Side-chain swaps in a nanobody designed against a bacterial GIY-YIG domain-containing protein

Target sequence: MDTWNVYMVRCSDSSLYTGIAMDVARRVGEHNTNDVLAARYTRARRPVTLVYQEKYDTRSEASIREYEIKQMGRKEKLMLLDAHLALK

Starting nanobody (VHH): QVQLVESGGGLVQTGGSLRLSCAASGRTFLVPSMGWFRQAPGKEREFVSSIRRIGGRTFYANSVKGRFTISRDNAKNTVYLQMNSLKAEDTAVYYCAAALYWGLNYDPEEAYNYWGQGTQVTVSS

Modelled complex:
């Protein structure tokens, strides 16, 4: 059974972009290399690097979390990123 | 930015039951996972149980499986630990904890960023 992930990438201008995907590595590759499948935001700010990931059992759950993260300010997003990095 | 307050501890005889509560307040959307740790006298603090805020997936230490049940009331931002069939070895201070990142089902103590002050559970013969 495949999982859904909420992820953040750091863009070339140090901004953070949040998305969901089943295959995060493939999706990050699309952001960096695929002009059709990349988001407009990330395409304009390449390269992007994966800095955060959370796993969920369904797309709906991941979407709820994606929305919550998008409502966070930058300081709160950096707190999540720092907590994630400290465990790796 | 997140505050946790435990309640429900006390003295109970072996075989008895207690229900712990942990009320979360503040920016609770920051923490996708909440759970319980416990520390018995002279021992290191150990993981007991956790629950995901979104989706409600639960995890338990082997020592409590089948006896303890974690649950969440989404409307109240409150997590409960129902403890049944209590044994003397369950005697400990129980701490509610919340994590900014939950990566793993049995996240180590250092994964948890916010902690309550603890509530004493004492199981006597």
């Amino acid at each position: 059974m495949d999982t859904w992930n909420v992820y953040m990438v750091r863009c070339s201008d140090s901004s953070l972009y949040t998305g969901i995907a089943m295959d995060v590595a493939r999706r990050v590759g699309e952001h960096n290399t695929n002009d059709v499948l990349a988001a407009r935001y990330t395409r304009a700010r390449r390269p992007v690097t994966l800095v955060y990931q959370e796993k969920y059992d369904t797309r709906s759950e991941a979407s709820i979390r994606e929305y919550e993260i998008k409502q966070m300010g930058r300081k709160e997003k950096l707190m999540l990123l720092d907590a994630h990095l400290a465990l790796k | 930015q997140v505050q946790l307050v435990e309640s429900g501890g006390g003295l109970v005889q072996t075989g008895g039951s207690l229900r712990l509560s942990c009320a979360a307040s503040g920016r609770t959307f920051l923490v996708p996972s909440m759970g319980w740790f416990r520390q018995a006298p002279g021992k290191e603090r150990e993981f007991v149980s956790s629950i995901r805020r979104i989706g409600g997936r639960t995890f338990y230490a082997n020592s409590v499986k089948g006896r303890f049940t974690i649950s969440r009331d989404n409307a109240k931002n409150t997590v409960y630990l129902q403890m049944n069939s209590l044994k003397a070895e369950d005697t400990a201070v129980y701490y509610c904890a919340a994590a900014l990142y939950w990566g793993l089902n049995y996240d180590p103590e250092e994964a948890y960023n916010y902690w309550g002050q603890g509530t004493q559970v004492t199981v006597s013969s």

The site on the GIY-YIG protein combines a strand (Y52 to Y56) with helical surfaces (E61 to E68 and E76 to L87). Numbering is sequential along each chain, and residues belong to the binder unless marked as the target's. All structures and binding effects described here are computed, not measured.

In CDR1, R27 forms a salt bridge with target E76, while F29 and L30 cover target M72. In CDR2, I54 nestles among target Y56, E61, I64 and R65, and R53 and R57 pair with target E68 and D57. In CDR3, L100 rests on target M79, L80 and A83, Y101 spans the strand and the last helix, and A111 meets target L87.

Variant 1. Predicted affinity goes up with R to K at position 52 and L to D at position 104. Neither original residue holds a lasting contact. K52 in CDR2 now hydrogen-bonds to the backbone of target K55, and D104 in CDR3 forms a salt bridge with that lysine's side chain, although W102 leaves target Y56. Either new polar link could explain the gain. This variant becomes the working design.

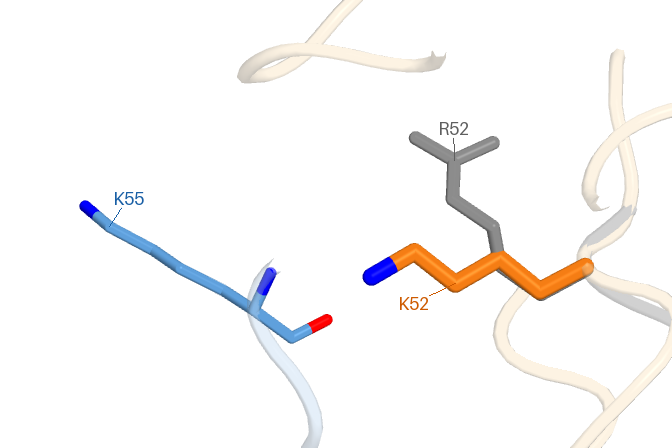
R to K at position 52 beside target K55, with the old side chain gray, the new one orange and the target blue. Throughout, dashed lines are the polar contacts of just the one model drawn; only those that persist from model to model count as bonds in the text.

Variant 2. Per the model, L to I at position 100 with G to S at position 103 probably lowers affinity sharply. In CDR3, I100 adds target L80 to the leucine's contacts with target M79 and A83, while position 103 stays unengaged. Elsewhere, the hydrogen bonds from L30 to target R65 and from Y101 to target Q53 disappear, which may outweigh the added packing. Neither swap is kept.

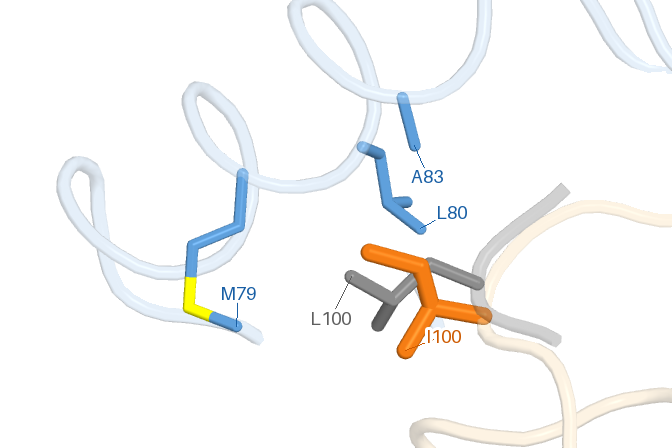
L to I at position 100, with target M79, L80 and A83.

Variant 3. The predicted binding verdict for P to A at position 32, R to E at position 53, G to H at position 55 and Y to F at position 101 is much worse. The binder cannot be placed reliably, so its new contacts are unknown. Plausibly, E53 repels target E68, the arginine's former partner, and histidine crowds target E61. The working design stands.

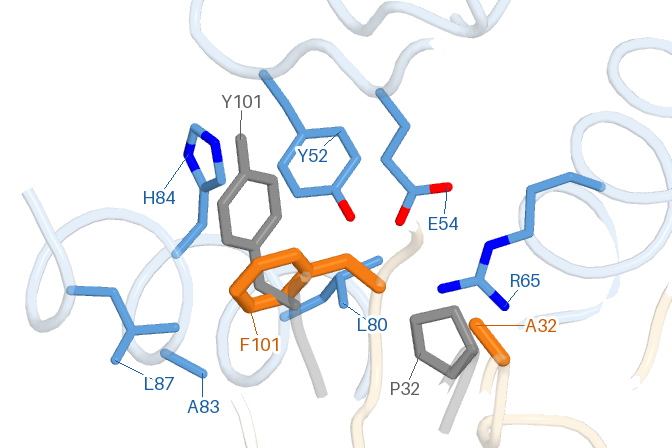
Y to F at position 101 and P to A at position 32, with target Y52, E54, R65 and H84.

Variant 4. Predicted affinity goes up with P to L at position 108 and E to P at position 109. Neither CDR3 position engages the target before or after, and D104 loses its salt bridge to target K55, so contacts do not explain the gain. Moving the rigid proline by one residue may favor a better loop shape. Both swaps join the working design.

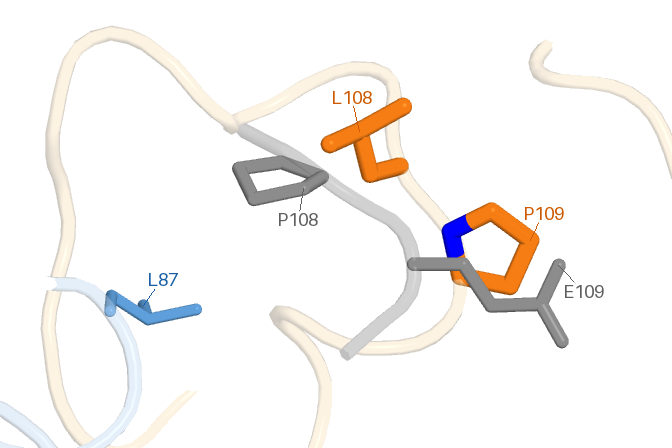
P to L at position 108 and E to P at position 109, with target L87.

Variant 5. Per the model, L to E at position 30 with G to D at position 55 probably lowers affinity greatly, and no dependable binding arrangement emerges. L30 normally lies against target M72 and E76, and G55 grazes target E61. Each swap thus puts a carboxylate near an acidic target residue, making repulsion a likely cause. Both are dropped.

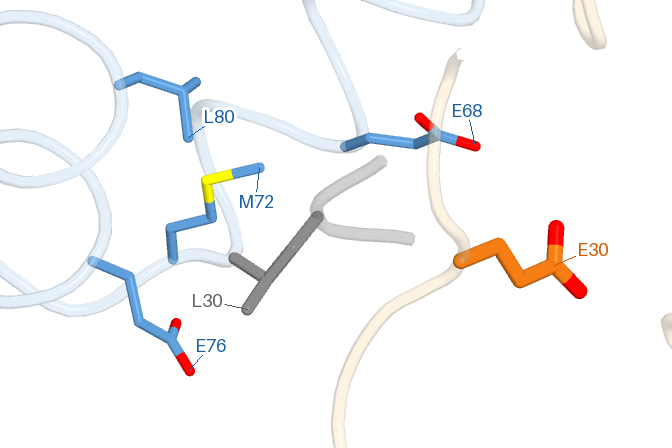
L to E at position 30, laid onto the earlier design's pose, with target E68, M72, E76 and L80.

Variant 6. For F to P at position 29, L to I at position 100, N to S at position 105 and E to K at position 110, the computed verdict is improved binding. P29 gives up the ring's packing against target E68 and M72 but keeps the backbone hydrogen bond to target R65. I100 adds target L80, and L30 shifts from target M72 to M79, losing its own bond to target R65. S105 and K110 make little or no contact. A stiffer CDR1 or fuller coverage of the hydrophobic helix face may be responsible. All four swaps are carried forward.

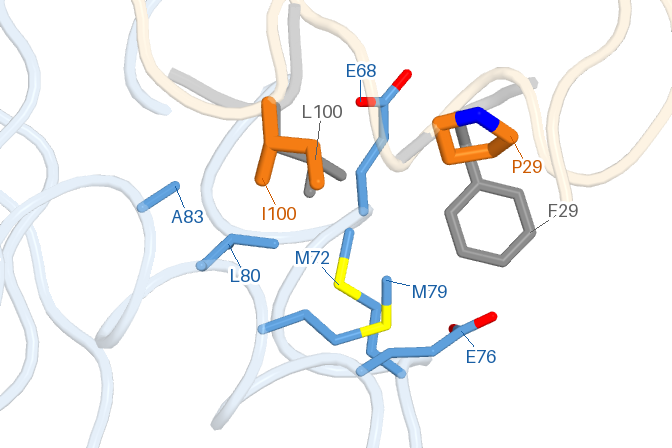
L to I at position 100 and F to P at position 29, with target E68, M72, M79, L80 and A83.

Variant 7. Predicted affinity for V to Q at position 31 with P to A at position 32 goes down steeply. Position 31 stays off the target, A32 loses the proline's contact with target E54, and P29 no longer bonds to target R65. Together these changes suggest a disturbed CDR1 conformation. The working design is unchanged.

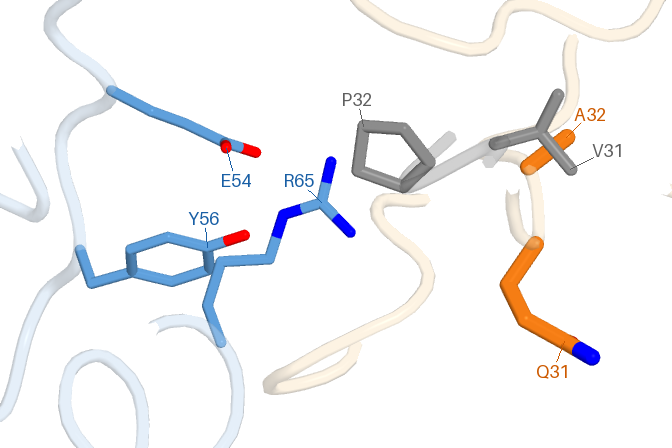
P to A at position 32 and V to Q at position 31, with target E54, Y56 and R65.

Variant 8. Per the model, combining L to T at position 30, G to R at position 55, I to L at position 100 and Y to F at position 101 probably lowers affinity severely. The complex is too uncertain to show new contacts. Threonine may cover target E76 and M79 less well than leucine, and arginine may not fit beside target E61, but no single cause can be assigned. None is retained.

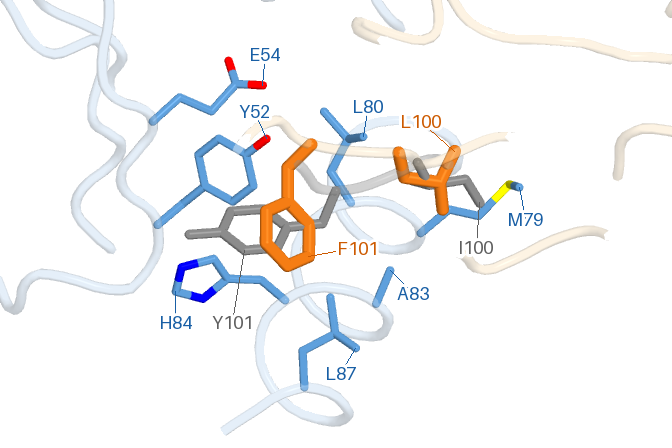
Y to F at position 101 and I to L at position 100, with target Y52, M79, L80, A83 and H84.

Variant 9. The modelled verdict for G to S at position 103 with D to G at position 107 is roughly steady binding. S103 brushes target L87, position 107 remains out of contact, and K52 stops packing against target Y56. These peripheral CDR3 positions appear to tolerate the pair of swaps, but the working design stays as it is.

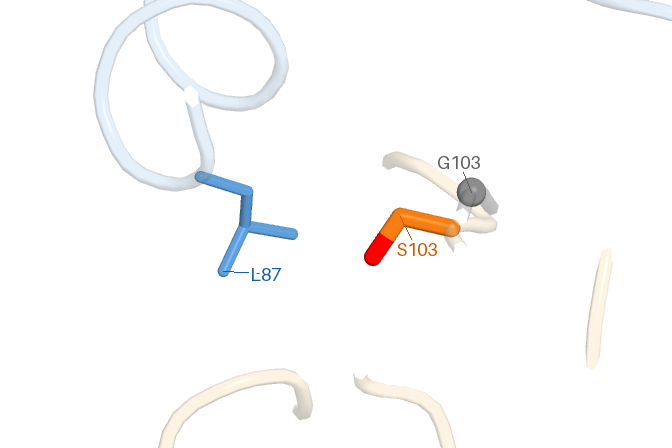
G to S at position 103, with target L87.

Variant 10. Predicted affinity goes down with V to Q at position 31 and G to S at position 103. Q31 makes no lasting contact, and S103 again skims target L87. P29 loses its bond to target R65 and L30 leaves target E76 and M79, while I100 and Y101 gain hydrogen bonds to target R65 and H84. Since variant 9 tolerates S103, Q31 is the likelier cause, perhaps by unsettling CDR1. Neither swap is kept.

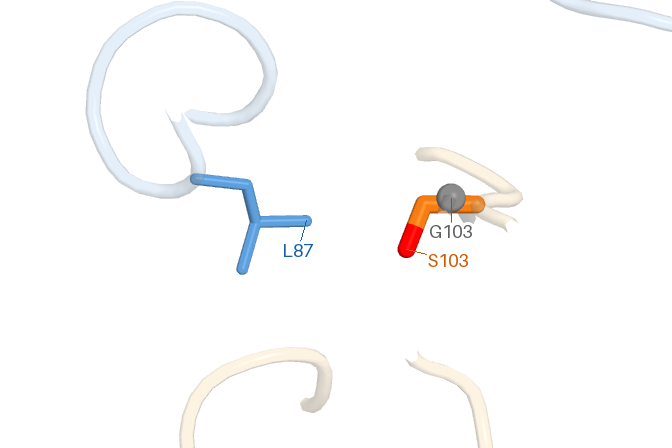
G to S at position 103, shown with target L87.

Variant 11. Per the model, K to R at position 52 with Y to W at position 114 probably lowers affinity substantially. R52 reproduces the lysine's contacts with target K55 and Y56, and W114 in CDR3, like the tyrosine, only grazes target M79. L30 moves from target M79 to M72. These modest changes do not account for so large a loss. Both swaps are discarded.

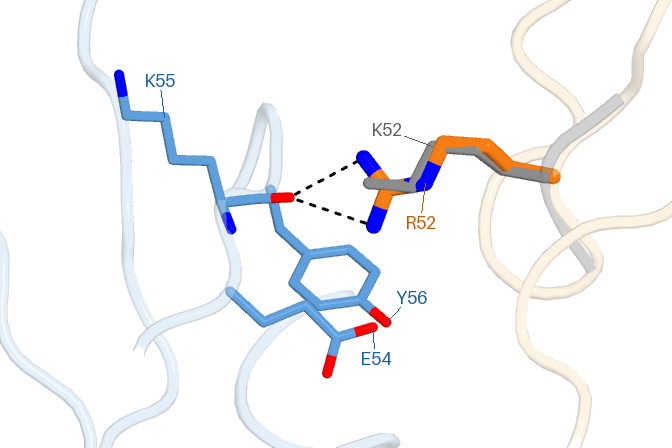
K to R at position 52, with target E54, K55 and Y56.

Variant 12. For I to Y at position 100 and A to I at position 111, the predicted verdict is much weaker binding. Y100 still covers target M79, L80 and A83, and I111 still meets target L87. However, Y101 loses target Y52 and A83 and its hydrogen bond to the backbone of target Q53. The added bulk may push Y101 out of its seat. The working design stands.

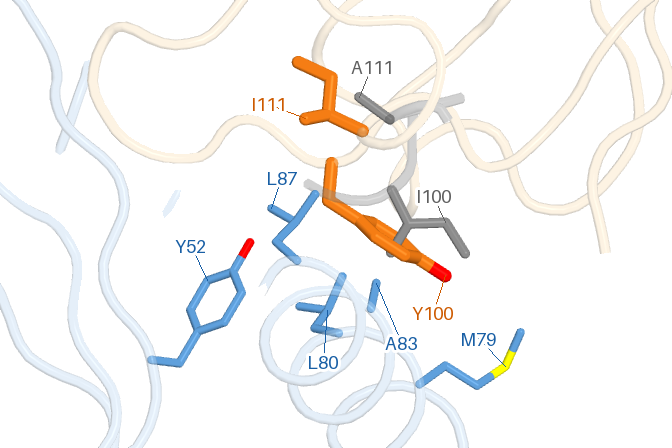
I to Y at position 100 and A to I at position 111, with target Y52, M79, L80, A83 and L87.

Variant 13. Predicted affinity goes down with R to I at position 27 and K to I at position 110. Uncharged I27 cannot replace the salt bridge to target E76, and position 110 remains at the fringe of target L87. Y101 also trades target L87 for target E54. The missing charge pair is the simplest explanation, though it is not tested alone. Neither swap is adopted.

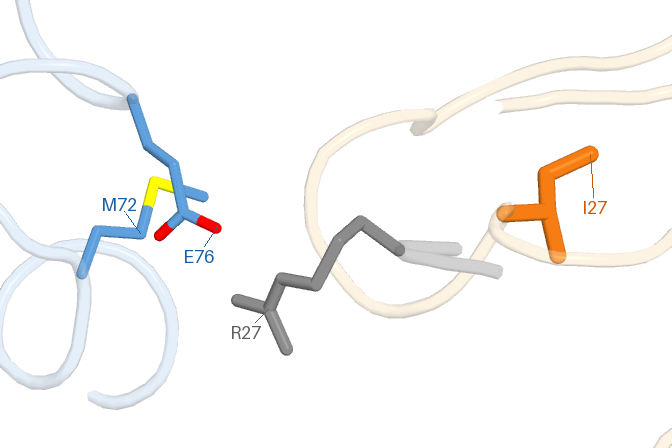
R to I at position 27, with target M72 and E76.

Variant 14. Per the model, K to R at position 52 with I to L at position 100 probably lowers affinity. Both restored residues keep the working design's partners, but CDR1 loosens: R27 and L30 let go of target E76, which T28 now touches, and P29 loses its bond to target R65. The cost therefore seems indirect. K52 and I100 remain.

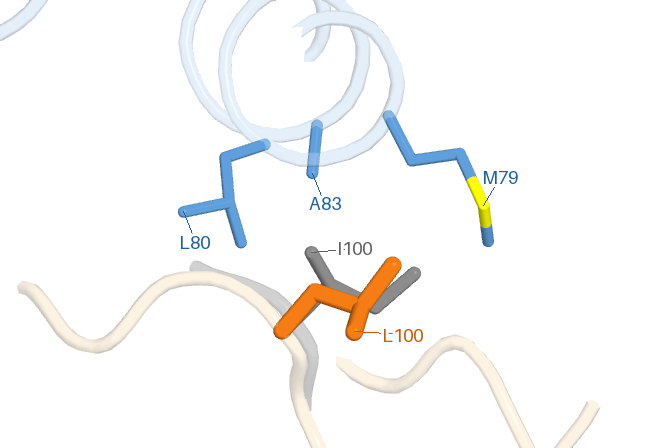
I to L at position 100, with target M79, L80 and A83.

Variant 15. The computed binding verdict for A to S at position 111 with Y to W at position 114 is far worse. Polar S111 scarcely reaches target L87, where the alanine's methyl group packs, and W114 loses the tyrosine's faint contact with target M79. I100 also leaves target M79, and Y101 loses its bond to target Q53. W114 is shared with variant 11, which makes it a suspect, though serine may contribute. Both are dropped.

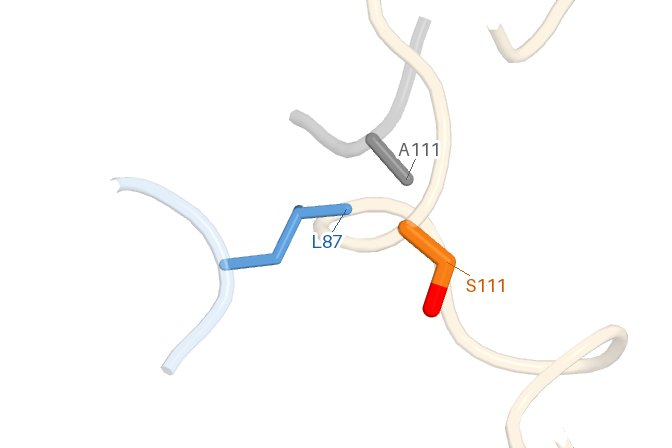
A to S at position 111, with target L87.

Variant 16. Predicted affinity for R to K at position 27 with I to G at position 54 falls sharply, and the model finds no trustworthy placement. Lysine preserves the charge that suits target E76, whereas glycine removes the whole side chain lodged among target Y56, E61, I64 and R65. That lost packing is the more plausible cause. The working design is unchanged.

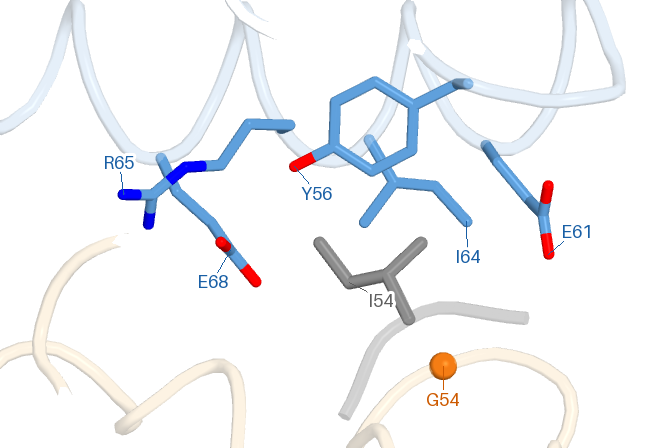
I to G at position 54, with target Y56, E61, I64, R65 and E68.

Variant 17. Per the model, P to F at position 29 with P to E at position 32 probably lowers affinity greatly. F29 lacks the proline's backbone bond to target R65. E32 gains a hydrogen bond to target Y56 but brings a negative charge close to target E54. Repulsion and a more flexible CDR1 could both contribute. The two prolines stay.

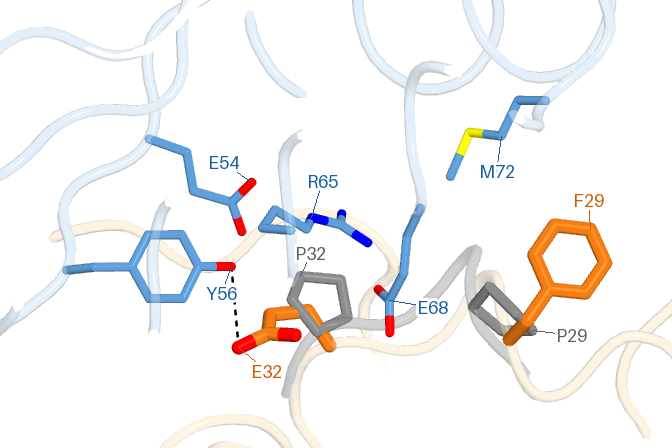
P to E at position 32 and P to F at position 29, with target E54, Y56, R65, E68 and M72.

Variant 18. For P to Y at position 32, R to W at position 53, G to S at position 55 and I to L at position 100, the predicted verdict is much weaker binding. Y32 and S55 keep their predecessors' contacts, but W53 forfeits the salt bridge to target E68, and L100 misses target A83. K52 and Y101 both lose their hydrogen bonds to the target strand, suggesting a widely disrupted interface. None is carried forward.

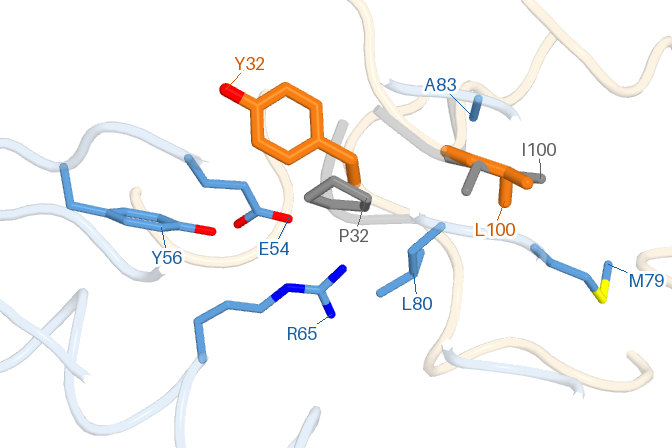
I to L at position 100 and P to Y at position 32, with target E54, M79, L80 and A83.

Variant 19. Predicted affinity goes down steeply with R to N at position 27 and P to W at position 32. Short, neutral N27 hardly reaches target E76, so the salt bridge is lost. W32 keeps contact with target E54 and adds a hydrogen bond to target Y56, which apparently cannot offset the lost charge pair or the proline's backbone restraint. Neither swap is kept.

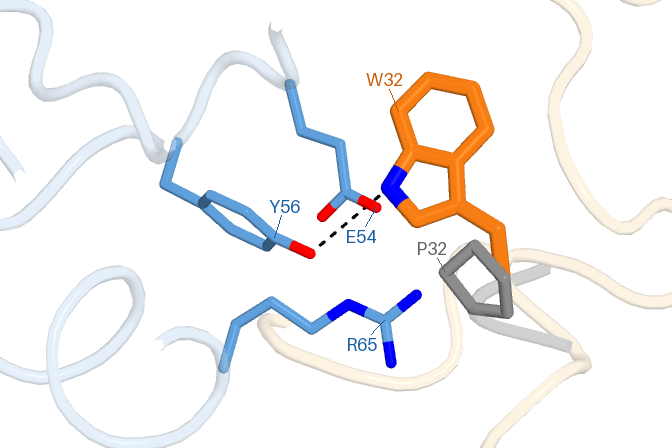
P to W at position 32, with target E54, Y56 and R65.

The best design overall is variant 6, which also carries the swaps from variants 1 and 4. It differs from the start by P29, K52, I100, D104, S105, L108, P109 and K110. It is predicted to bind far better than the starting nanobody, and its interface is modelled with confidence.

Final sequence: QVQLVESGGGLVQTGGSLRLSCAASGRTPLVPSMGWFRQAPGKEREFVSSIKRIGGRTFYANSVKGRFTISRDNAKNTVYLQMNSLKAEDTAVYYCAAAIYWGDSYDLPKAYNYWGQGTQVTVSS

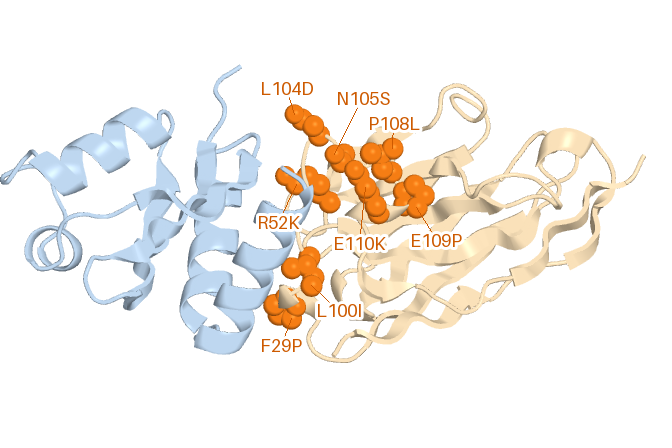
The final complex, with the target pale blue, the binder pale orange and side chains that differ from the start as orange spheres.

Because every variant combines swaps, preferences at single positions are inferences. The predictions favor a binder built around hydrophobic anchors: I54 among target Y56, E61, I64 and R65, L30 on target E76 and M79, and a medium-sized aliphatic residue at position 100, isoleucine in the best design, on target M79, L80 and A83. Y101 ties that helix to the strand through a hydrogen bond to the backbone of target Q53, K52 bonds to the backbone of target K55, and a small nonpolar A111 suits target L87. Around these, R27, R53 and R57 complement target E76, E68 and D57, although position 57 is never varied.

The predictions also favor P29, V31 and P32 in CDR1 and the L108 and P109 pair in CDR3, probably for loop shape. Every variant that replaces P32 fares far worse, even when it adds a hydrogen bond. The changes to avoid, as modelled, are acidic side chains near target E54, E61, E68 or E76, loss of the arginine salt bridges or the I54 side chain, and extra bulk at positions 55, 100, 111 and 114.